Q: What surface does this nanobody cover on its target, a RelE family toxin from a type II toxin-antitoxin system of an uncultured Methanobrevibacter?

Target: MTSKSSNRIFVSKEYRGFLDELKLSNPKLYERLCDKIREIRSNPFKSKFKNLKNTDGYRRARLGKFRIVYFVEGNKILITRIGLRSHVYKKDYTVNNFTINESY

Starting nanobody: QVQLVESGGRLVQTGGSLRLSCAASGDTFRIDYMGWFRQAPGKEREFVAAISRDGGRIYYADSVAGRFTISRDNAKNTVALQMNSLKPEDTAIYYCAAFAYPRRRGPIDYWGQGTQVTVSS

Here is the predicted structure of the unmutated complex.
Amino acid sequence: MTSKSSNRIFVSKEYRGFLDELKLSNPKLYERLCDKIREIRSNPFKSKFKNLKNTDGYRRARLGKFRIVYFVEGNKILITRIGLRSHVYKKDYTVNNFTINESY
Amino acid sequence: QVQLVESGGRLVQTGGSLRLSCAASGDTFRIDYMGWFRQAPGKEREFVAAISRDGGRIYYADSVAGRFTISRDNAKNTVALQMNSLKPEDTAIYYCAAFAYPRRRGPIDYWGQGTQVTVSS
Repeated sequence: MTSKSSNRIFVSKEYRGFLDELKLSNPKLYERLCDKIREIRSNPFKSKFKNLKNTDGYRRARLGKFRIVYFVEGNKILITRIGLRSHVYKKDYTVNNFTINESY
Repeated sequence: QVQLVESGGRLVQTGGSLRLSCAASGDTFRIDYMGWFRQAPGKEREFVAAISRDGGRIYYADSVAGRFTISRDNAKNTVALQMNSLKPEDTAIYYCAAFAYPRRRGPIDYWGQGTQVTVSS
């Protein structure tokens, strides 16, 4: 499949498992998160996707009480955290534990 | 350190065109994306456009798509914003921005001091 017209989405291993579980337990929320991830892929710099203060340039997208934390590197978008606001603002993250998720 | 200096902001009539330029200096090898944001009086700063180092990824805000064109010259470490079909709603201070490659030490974003664009009716 062509990769020229789309950014590649990477999800941390921890949160890939979260998404897999969510698909089974709460498929409506799962679909809303996937829609938000697709929105991030289409333009990760939208004004509503704000930089997190006191971090090394992480951005966040909001879905209700949930936050998707990511950063951009070339044509890659690396989703590092998904969860409630209080849990997603930690900056100690292992960036080498990503898996490719090409469904977005 | 990266320093960004914008130029080109001025008063123009509705329907007119204007080209902004931004020169980067310092540790520019650290820069992945460069782009433009703007802030109108009483509003939050908003995204306008961004372009990757290799020019292969370009993003525009919906409000400017089709009217503005971003371009980048890595040999000169400059980014430019060609603004056509200007509207009074485009009136703002335009800020050049540069975003370092993530997962590196130091600041990930850098900002210029801004250049004023005023579009009269």

A: Mostly loops: around target Phe45, from Lys50 to Gly57, and near Ser6, plus the strand and turn from Phe71 to Asn75. Numbering is sequential along each chain, not by antibody convention. Every structure and binding outcome here is computed rather than measured.

Q: The starting nanobody is the baseline until a mutant beats it. Will Y33R+R57N+G106S engage the target more strongly?

A: No, predicted binding is weaker, with no reliable pose. In the baseline, CDR1 Tyr33 and CDR2 Arg57 hydrogen-bond to the backbone of target Gly74 and Ser6, respectively, while CDR3 Gly106 only grazes target Asp56. No single edit can be blamed.

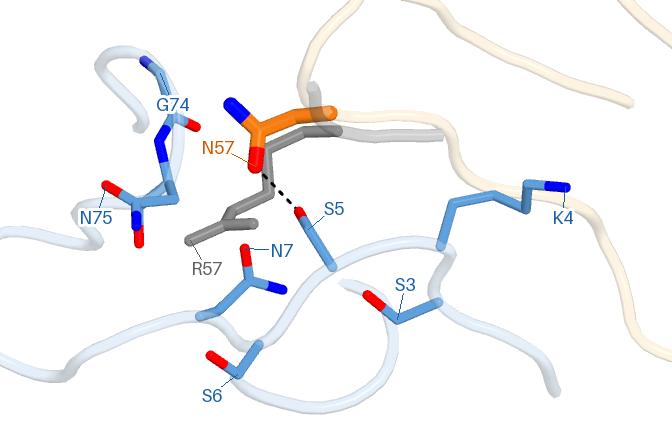
R57N near target Ser6, Asn7 and Asn75, with the old side chain gray, the new one orange and target residues blue. Dashes in these pictures mark polar contacts in a single prediction; the discussion ignores those that don't recur across predictions.

Q: Characterise the effect of Y59S+I108R+D109T.

A: Unfavourable: predicted binding suffers, and the pose is uncertain. CDR2 Tyr59 normally covers target Ser42 through Phe45 and hydrogen-bonds to Asn7. In CDR3, Ile108 rests on target Asp56 and Gly57, and Asp109 bonds to Asn51. Disturbing any of these could matter.

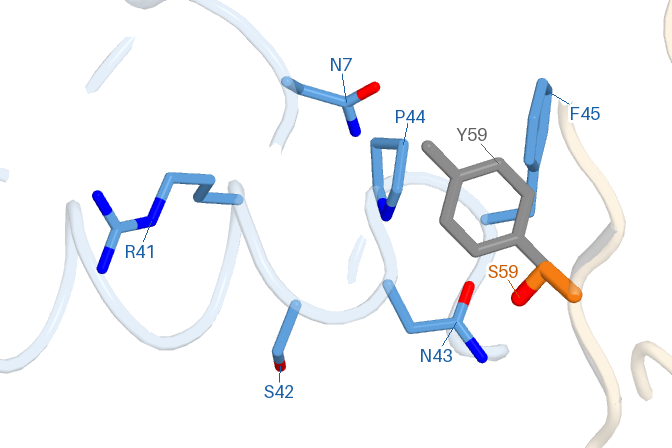
Y59S, overlaid on the baseline pose, near target Asn7 and Phe45.

Q: Does Y59N alone sacrifice binding strength?

A: Yes, in the prediction, and no convincing pose remains. Asparagine is probably too short to cover target Pro44 and Phe45 while reaching Asn7, as tyrosine does.

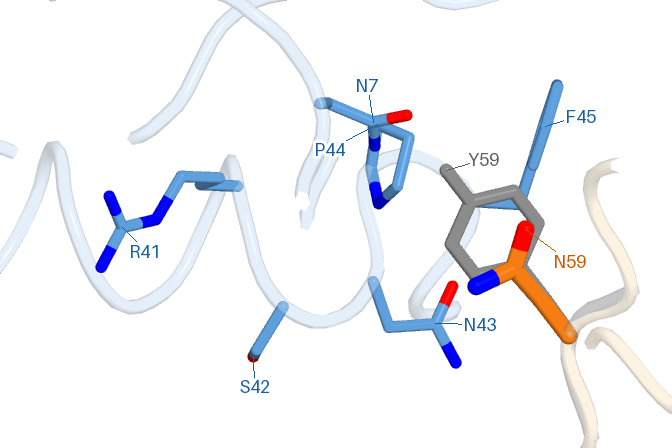
Y59N, overlaid on the baseline pose, near target Asn7, Pro44 and Phe45.

Q: I need at least the baseline's affinity. Does Y33F clear that bar?

A: No, it is predicted to fall short, without a settled pose. Tyr33 lies against target Phe45, Val72 and Gly74. Phenylalanine keeps the ring but lacks the hydroxyl, suggesting that the hydrogen bond to Gly74 matters.

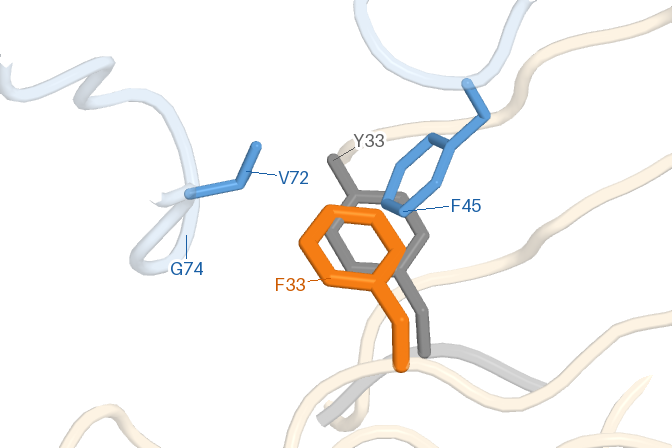
Y33F near target Phe45, Val72 and Gly74.

Q: Is F99I tolerated?

A: Yes, with predicted affinity about unchanged, so the baseline stays. Both residues at this CDR3 position press against target Phe45; that contact apparently needs no aromatic ring.

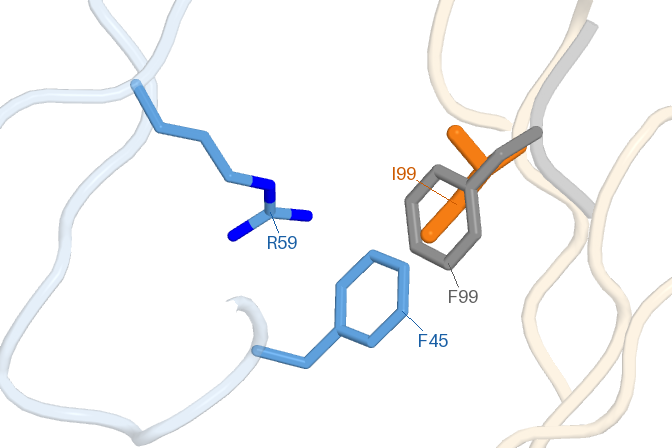
F99I near target Phe45 and Arg59.

Q: Will D32E strengthen binding?

A: No, modelled binding weakens, and the placement becomes unreliable. CDR1 Asp32 hydrogen-bonds to the backbone of target Gly74. Glutamate has the same charge, but its extra methylene may misplace the carboxylate.

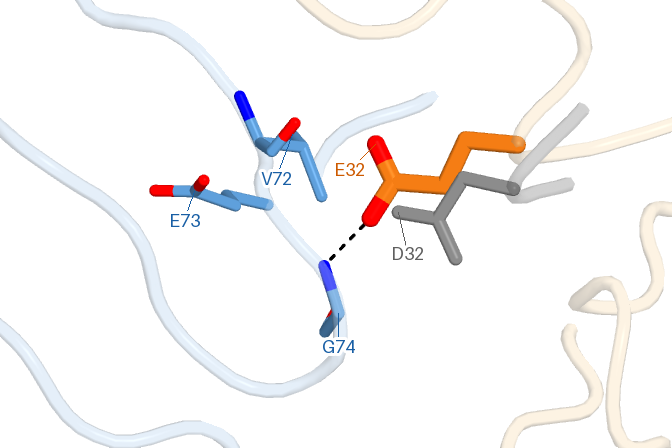
D32E near target Glu73 and Gly74.

Q: What is the effect of Y33R alone?

A: Unfavourable: computed binding suffers, with no dependable pose. A flexible, charged arginine probably fits poorly against target Phe45 and Val72. Together with Y33F, this suggests that both ring and hydroxyl count.

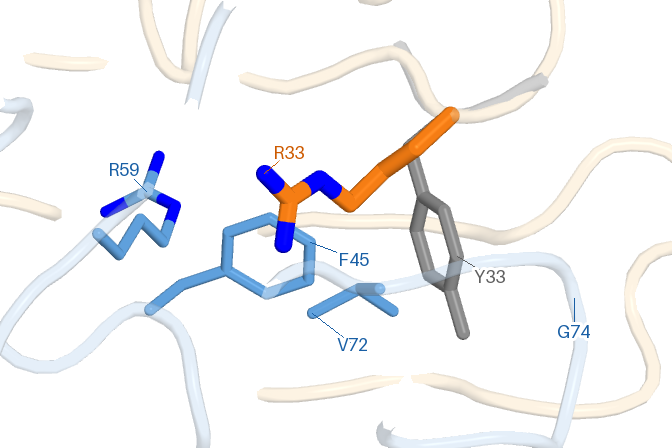
Y33R, overlaid on the baseline pose, near target Phe45, Arg59 and Val72.

Q: Does Y59R+F99I+Y101S cost binding strength?

A: Yes, it is predicted to, and the pose is unresolved. F99I alone is neutral, and CDR3 Tyr101 only brushes target Glu73. Losing Tyr59's ring against target Pro44 and Phe45 is the likeliest cause, though this mutant cannot isolate it.

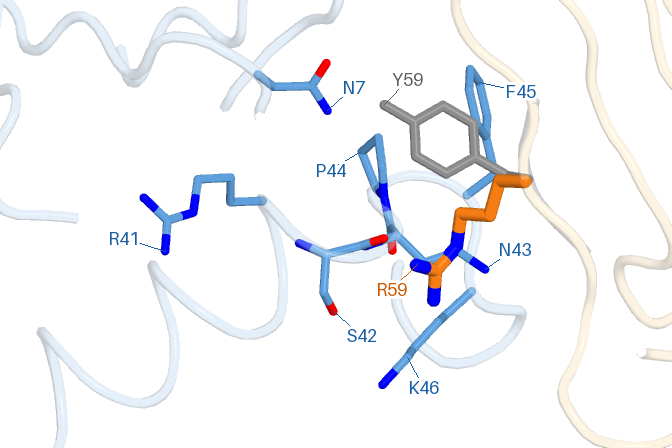
Y59R, overlaid on the baseline pose, near target Asn7, Pro44 and Phe45.

Q: Does Y101L at least match the baseline?

A: Yes, it surpasses it in the prediction and becomes the baseline. Leucine settles against target Glu73, and the pose shifts. CDR3 Pro107 gains a backbone hydrogen bond with target Gly57 and nestles against Gly57 and Tyr58. Binder Pro102 leaves Glu73, while Arg103 loses its Glu73 salt bridge and Phe71 contact. The smaller side chain may let the loop seat better.

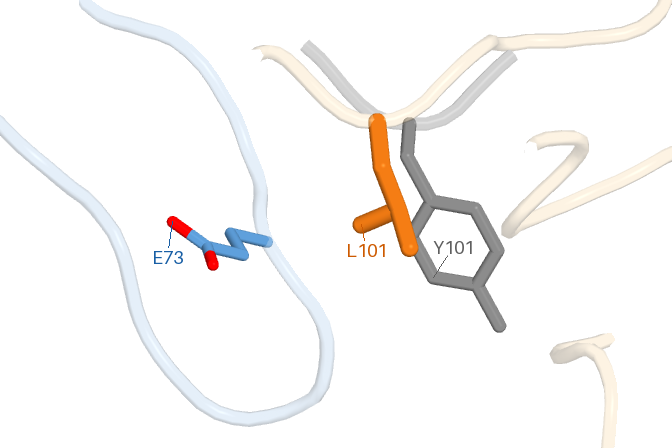
Y101L beside target Glu73.

Q: Is R57N+Y59F+F99M tolerated?

A: No, predicted affinity drops sharply, leaving no trustworthy pose. In this baseline, Arg57 hydrogen-bonds to target Ser5 and Asn7, Tyr59 also bonds to Asn7, and Phe99 touches Phe45. Removing Tyr59's hydroxyl could hurt, but the edits' effects are entangled.

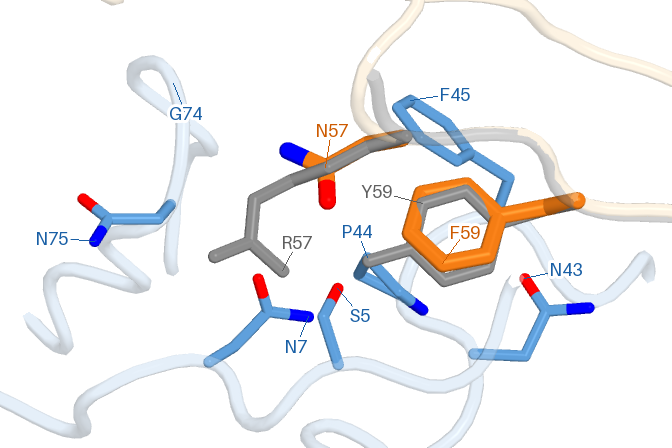
Y59F and R57N, overlaid on the baseline pose, near target Asn7, Phe45 and Asn75.

Q: Will R57N alone engage the target more strongly?

A: Yes, far more strongly by prediction, and it joins the baseline. Asparagine hydrogen-bonds to target Ser6 and Asn7 instead of Ser5 and Asn7, still touching Asn75. Binder Leu101 also replaces Pro102 against target Phe71. A short, neutral amide may suit this polar patch, although these modest changes hardly explain so large a gain. The previous mutant's loss therefore probably involves Y59F or F99M.

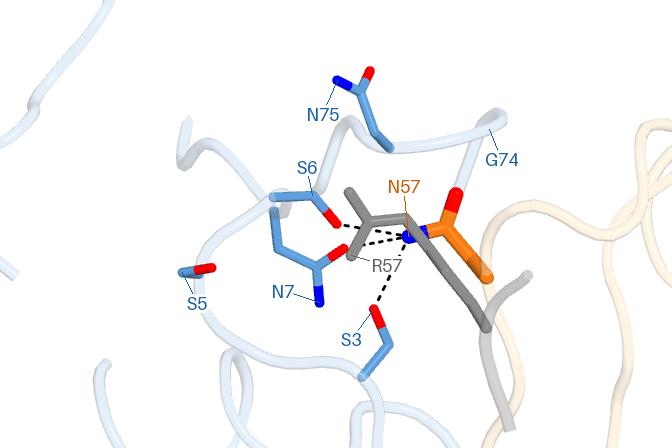
R57N near target Ser6, Asn7 and Asn75.

Q: Characterise F99Y+P102Y+D109S.

A: Favourable: predicted binding improves, and all three are carried forward. Tyr99 keeps target Phe45, adds Gly57 and hydrogen-bonds to target Arg59. Ser109 gives up aspartate's salt bridge to that arginine, keeps the bonds to Asn51 and the Thr55 backbone, and adds bonds to the Asn54 and Asp56 backbone. Binder position 102 has no lasting contact before or after. The new hydrogen bonds plausibly help, but no edit earns individual credit.

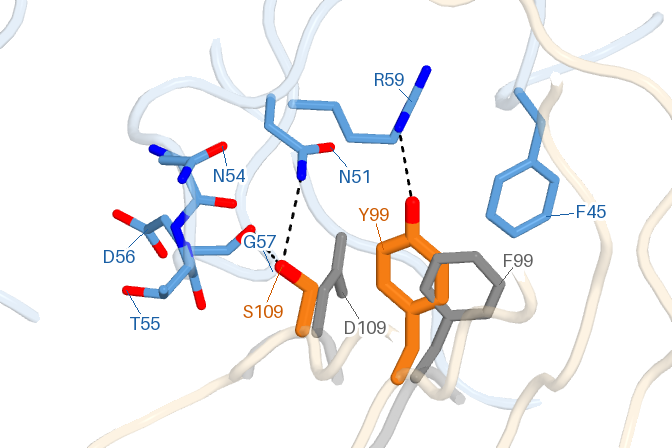
D109S and F99Y near target Phe45, Asn51, Asp56 and Arg59.

Q: Does G56L sacrifice strength?

A: No, predicted strength is about preserved, and the baseline stays. CDR2 Gly56 only skims target Ser6, and leucine finds no stable partner, so little seems at stake.

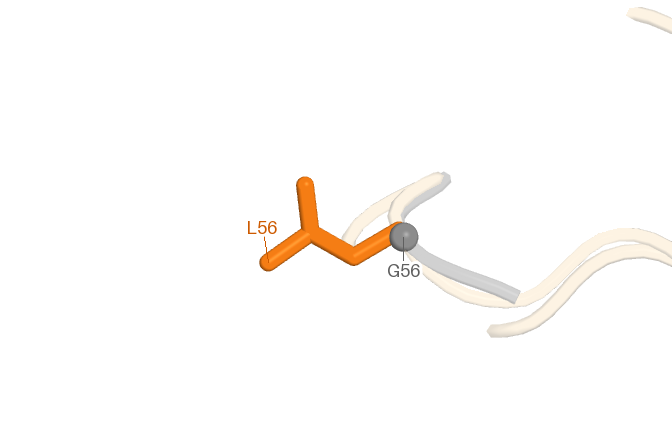
G56L, with no target residue close enough to draw.

Q: Does P107G meet the baseline's standard?

A: No, it is predicted to fall far short, with no credible pose. Pro107 sits against target Gly57, Tyr58 and Phe71, sharing a backbone hydrogen bond with Gly57. Glycine removes the ring and probably loosens the loop that positions this bond.

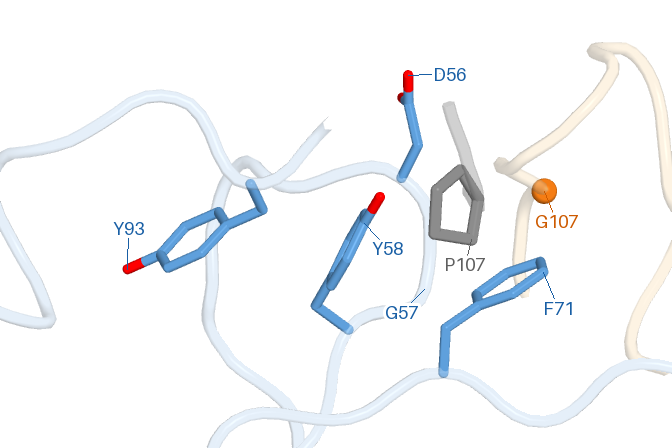
P107G near target Gly57, Tyr58 and Phe71.

Q: Is I108V tolerated?

A: No, computed affinity falls. Ile108 only lightly touches target Thr55, Asp56 and Gly57. Valine leans on Asp56, but neighbouring Ser109 loses its bonds to target Asn51 and the Asn54 and Asp56 backbone. Isoleucine may help by holding that neighbour in place.

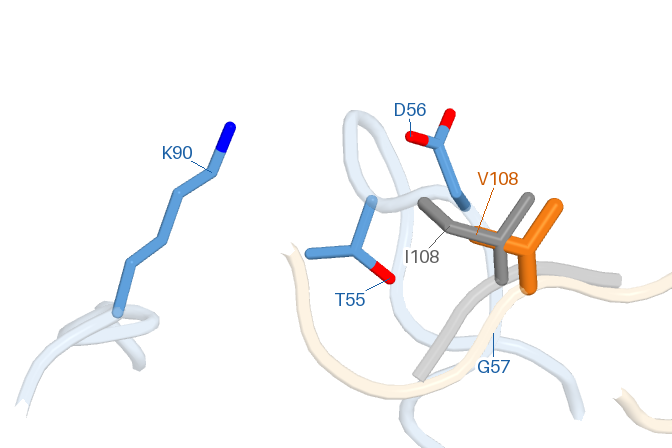
I108V near target Thr55, Asp56 and Gly57.

Q: Will Y59F+Y99W+P107L bind more strongly?

A: No, far less strongly in the model, and the pose is undetermined. The edits remove the hydroxyls of Tyr59 and Tyr99, which presumably bond to target Asn7 and Arg59, and the proline ring against target Tyr58 and Phe71. Any could contribute.

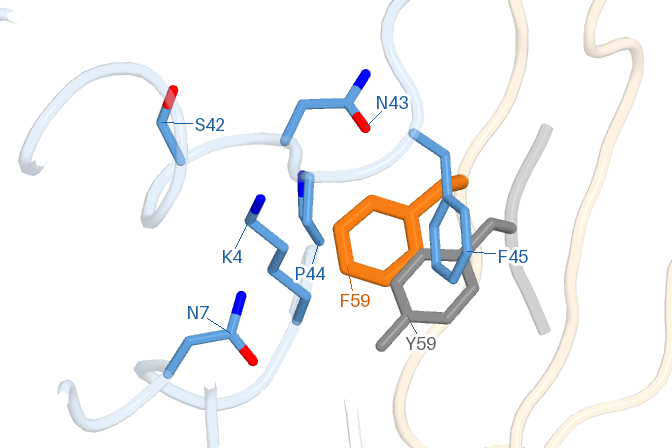
Y59F near target Asn7, Pro44 and Phe45.

Q: Which design comes out best?

A: The one carrying R57N+F99Y+Y101L+P102Y+D109S, predicted to bind far better than the start, with a confidently modelled interface.

Sequence: QVQLVESGGRLVQTGGSLRLSCAASGDTFRIDYMGWFRQAPGKEREFVAAISRDGGNIYYADSVAGRFTISRDNAKNTVALQMNSLKPEDTAIYYCAAYALYRRRGPISYWGQGTQVTVSS

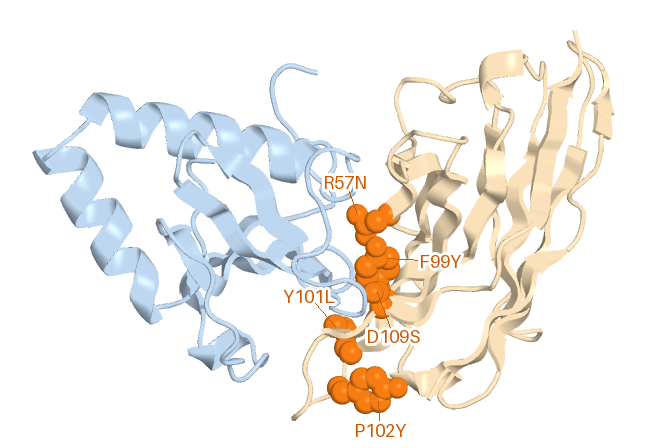
The final complex, with the target pale blue, the binder pale orange and changed side chains as orange spheres.

Q: What does this target want from a binder?

A: The predictions favour surrounding target Phe45 with binder Tyr33, Phe47, Ala50, Tyr59 and a hydrophobic or aromatic residue at 99. Tyrosines at 33 and 59 supply both packing and hydrogen bonds. Short polar side chains suit the edges: Asp32 at target Gly74, Asn57 at Ser6, and Ser109 along Asn51 to Asp56, the last supported only alongside Tyr99 and Tyr102. Framework Glu44 pairs with target Lys50.

In CDR3, they favour Leu101 against target Phe71 and Glu73, rigid Pro107 against Gly57 and Tyr58, and isoleucine at 108. They disfavour replacing Tyr33 or Tyr59, lengthening Asp32, making position 107 flexible or trimming Ile108.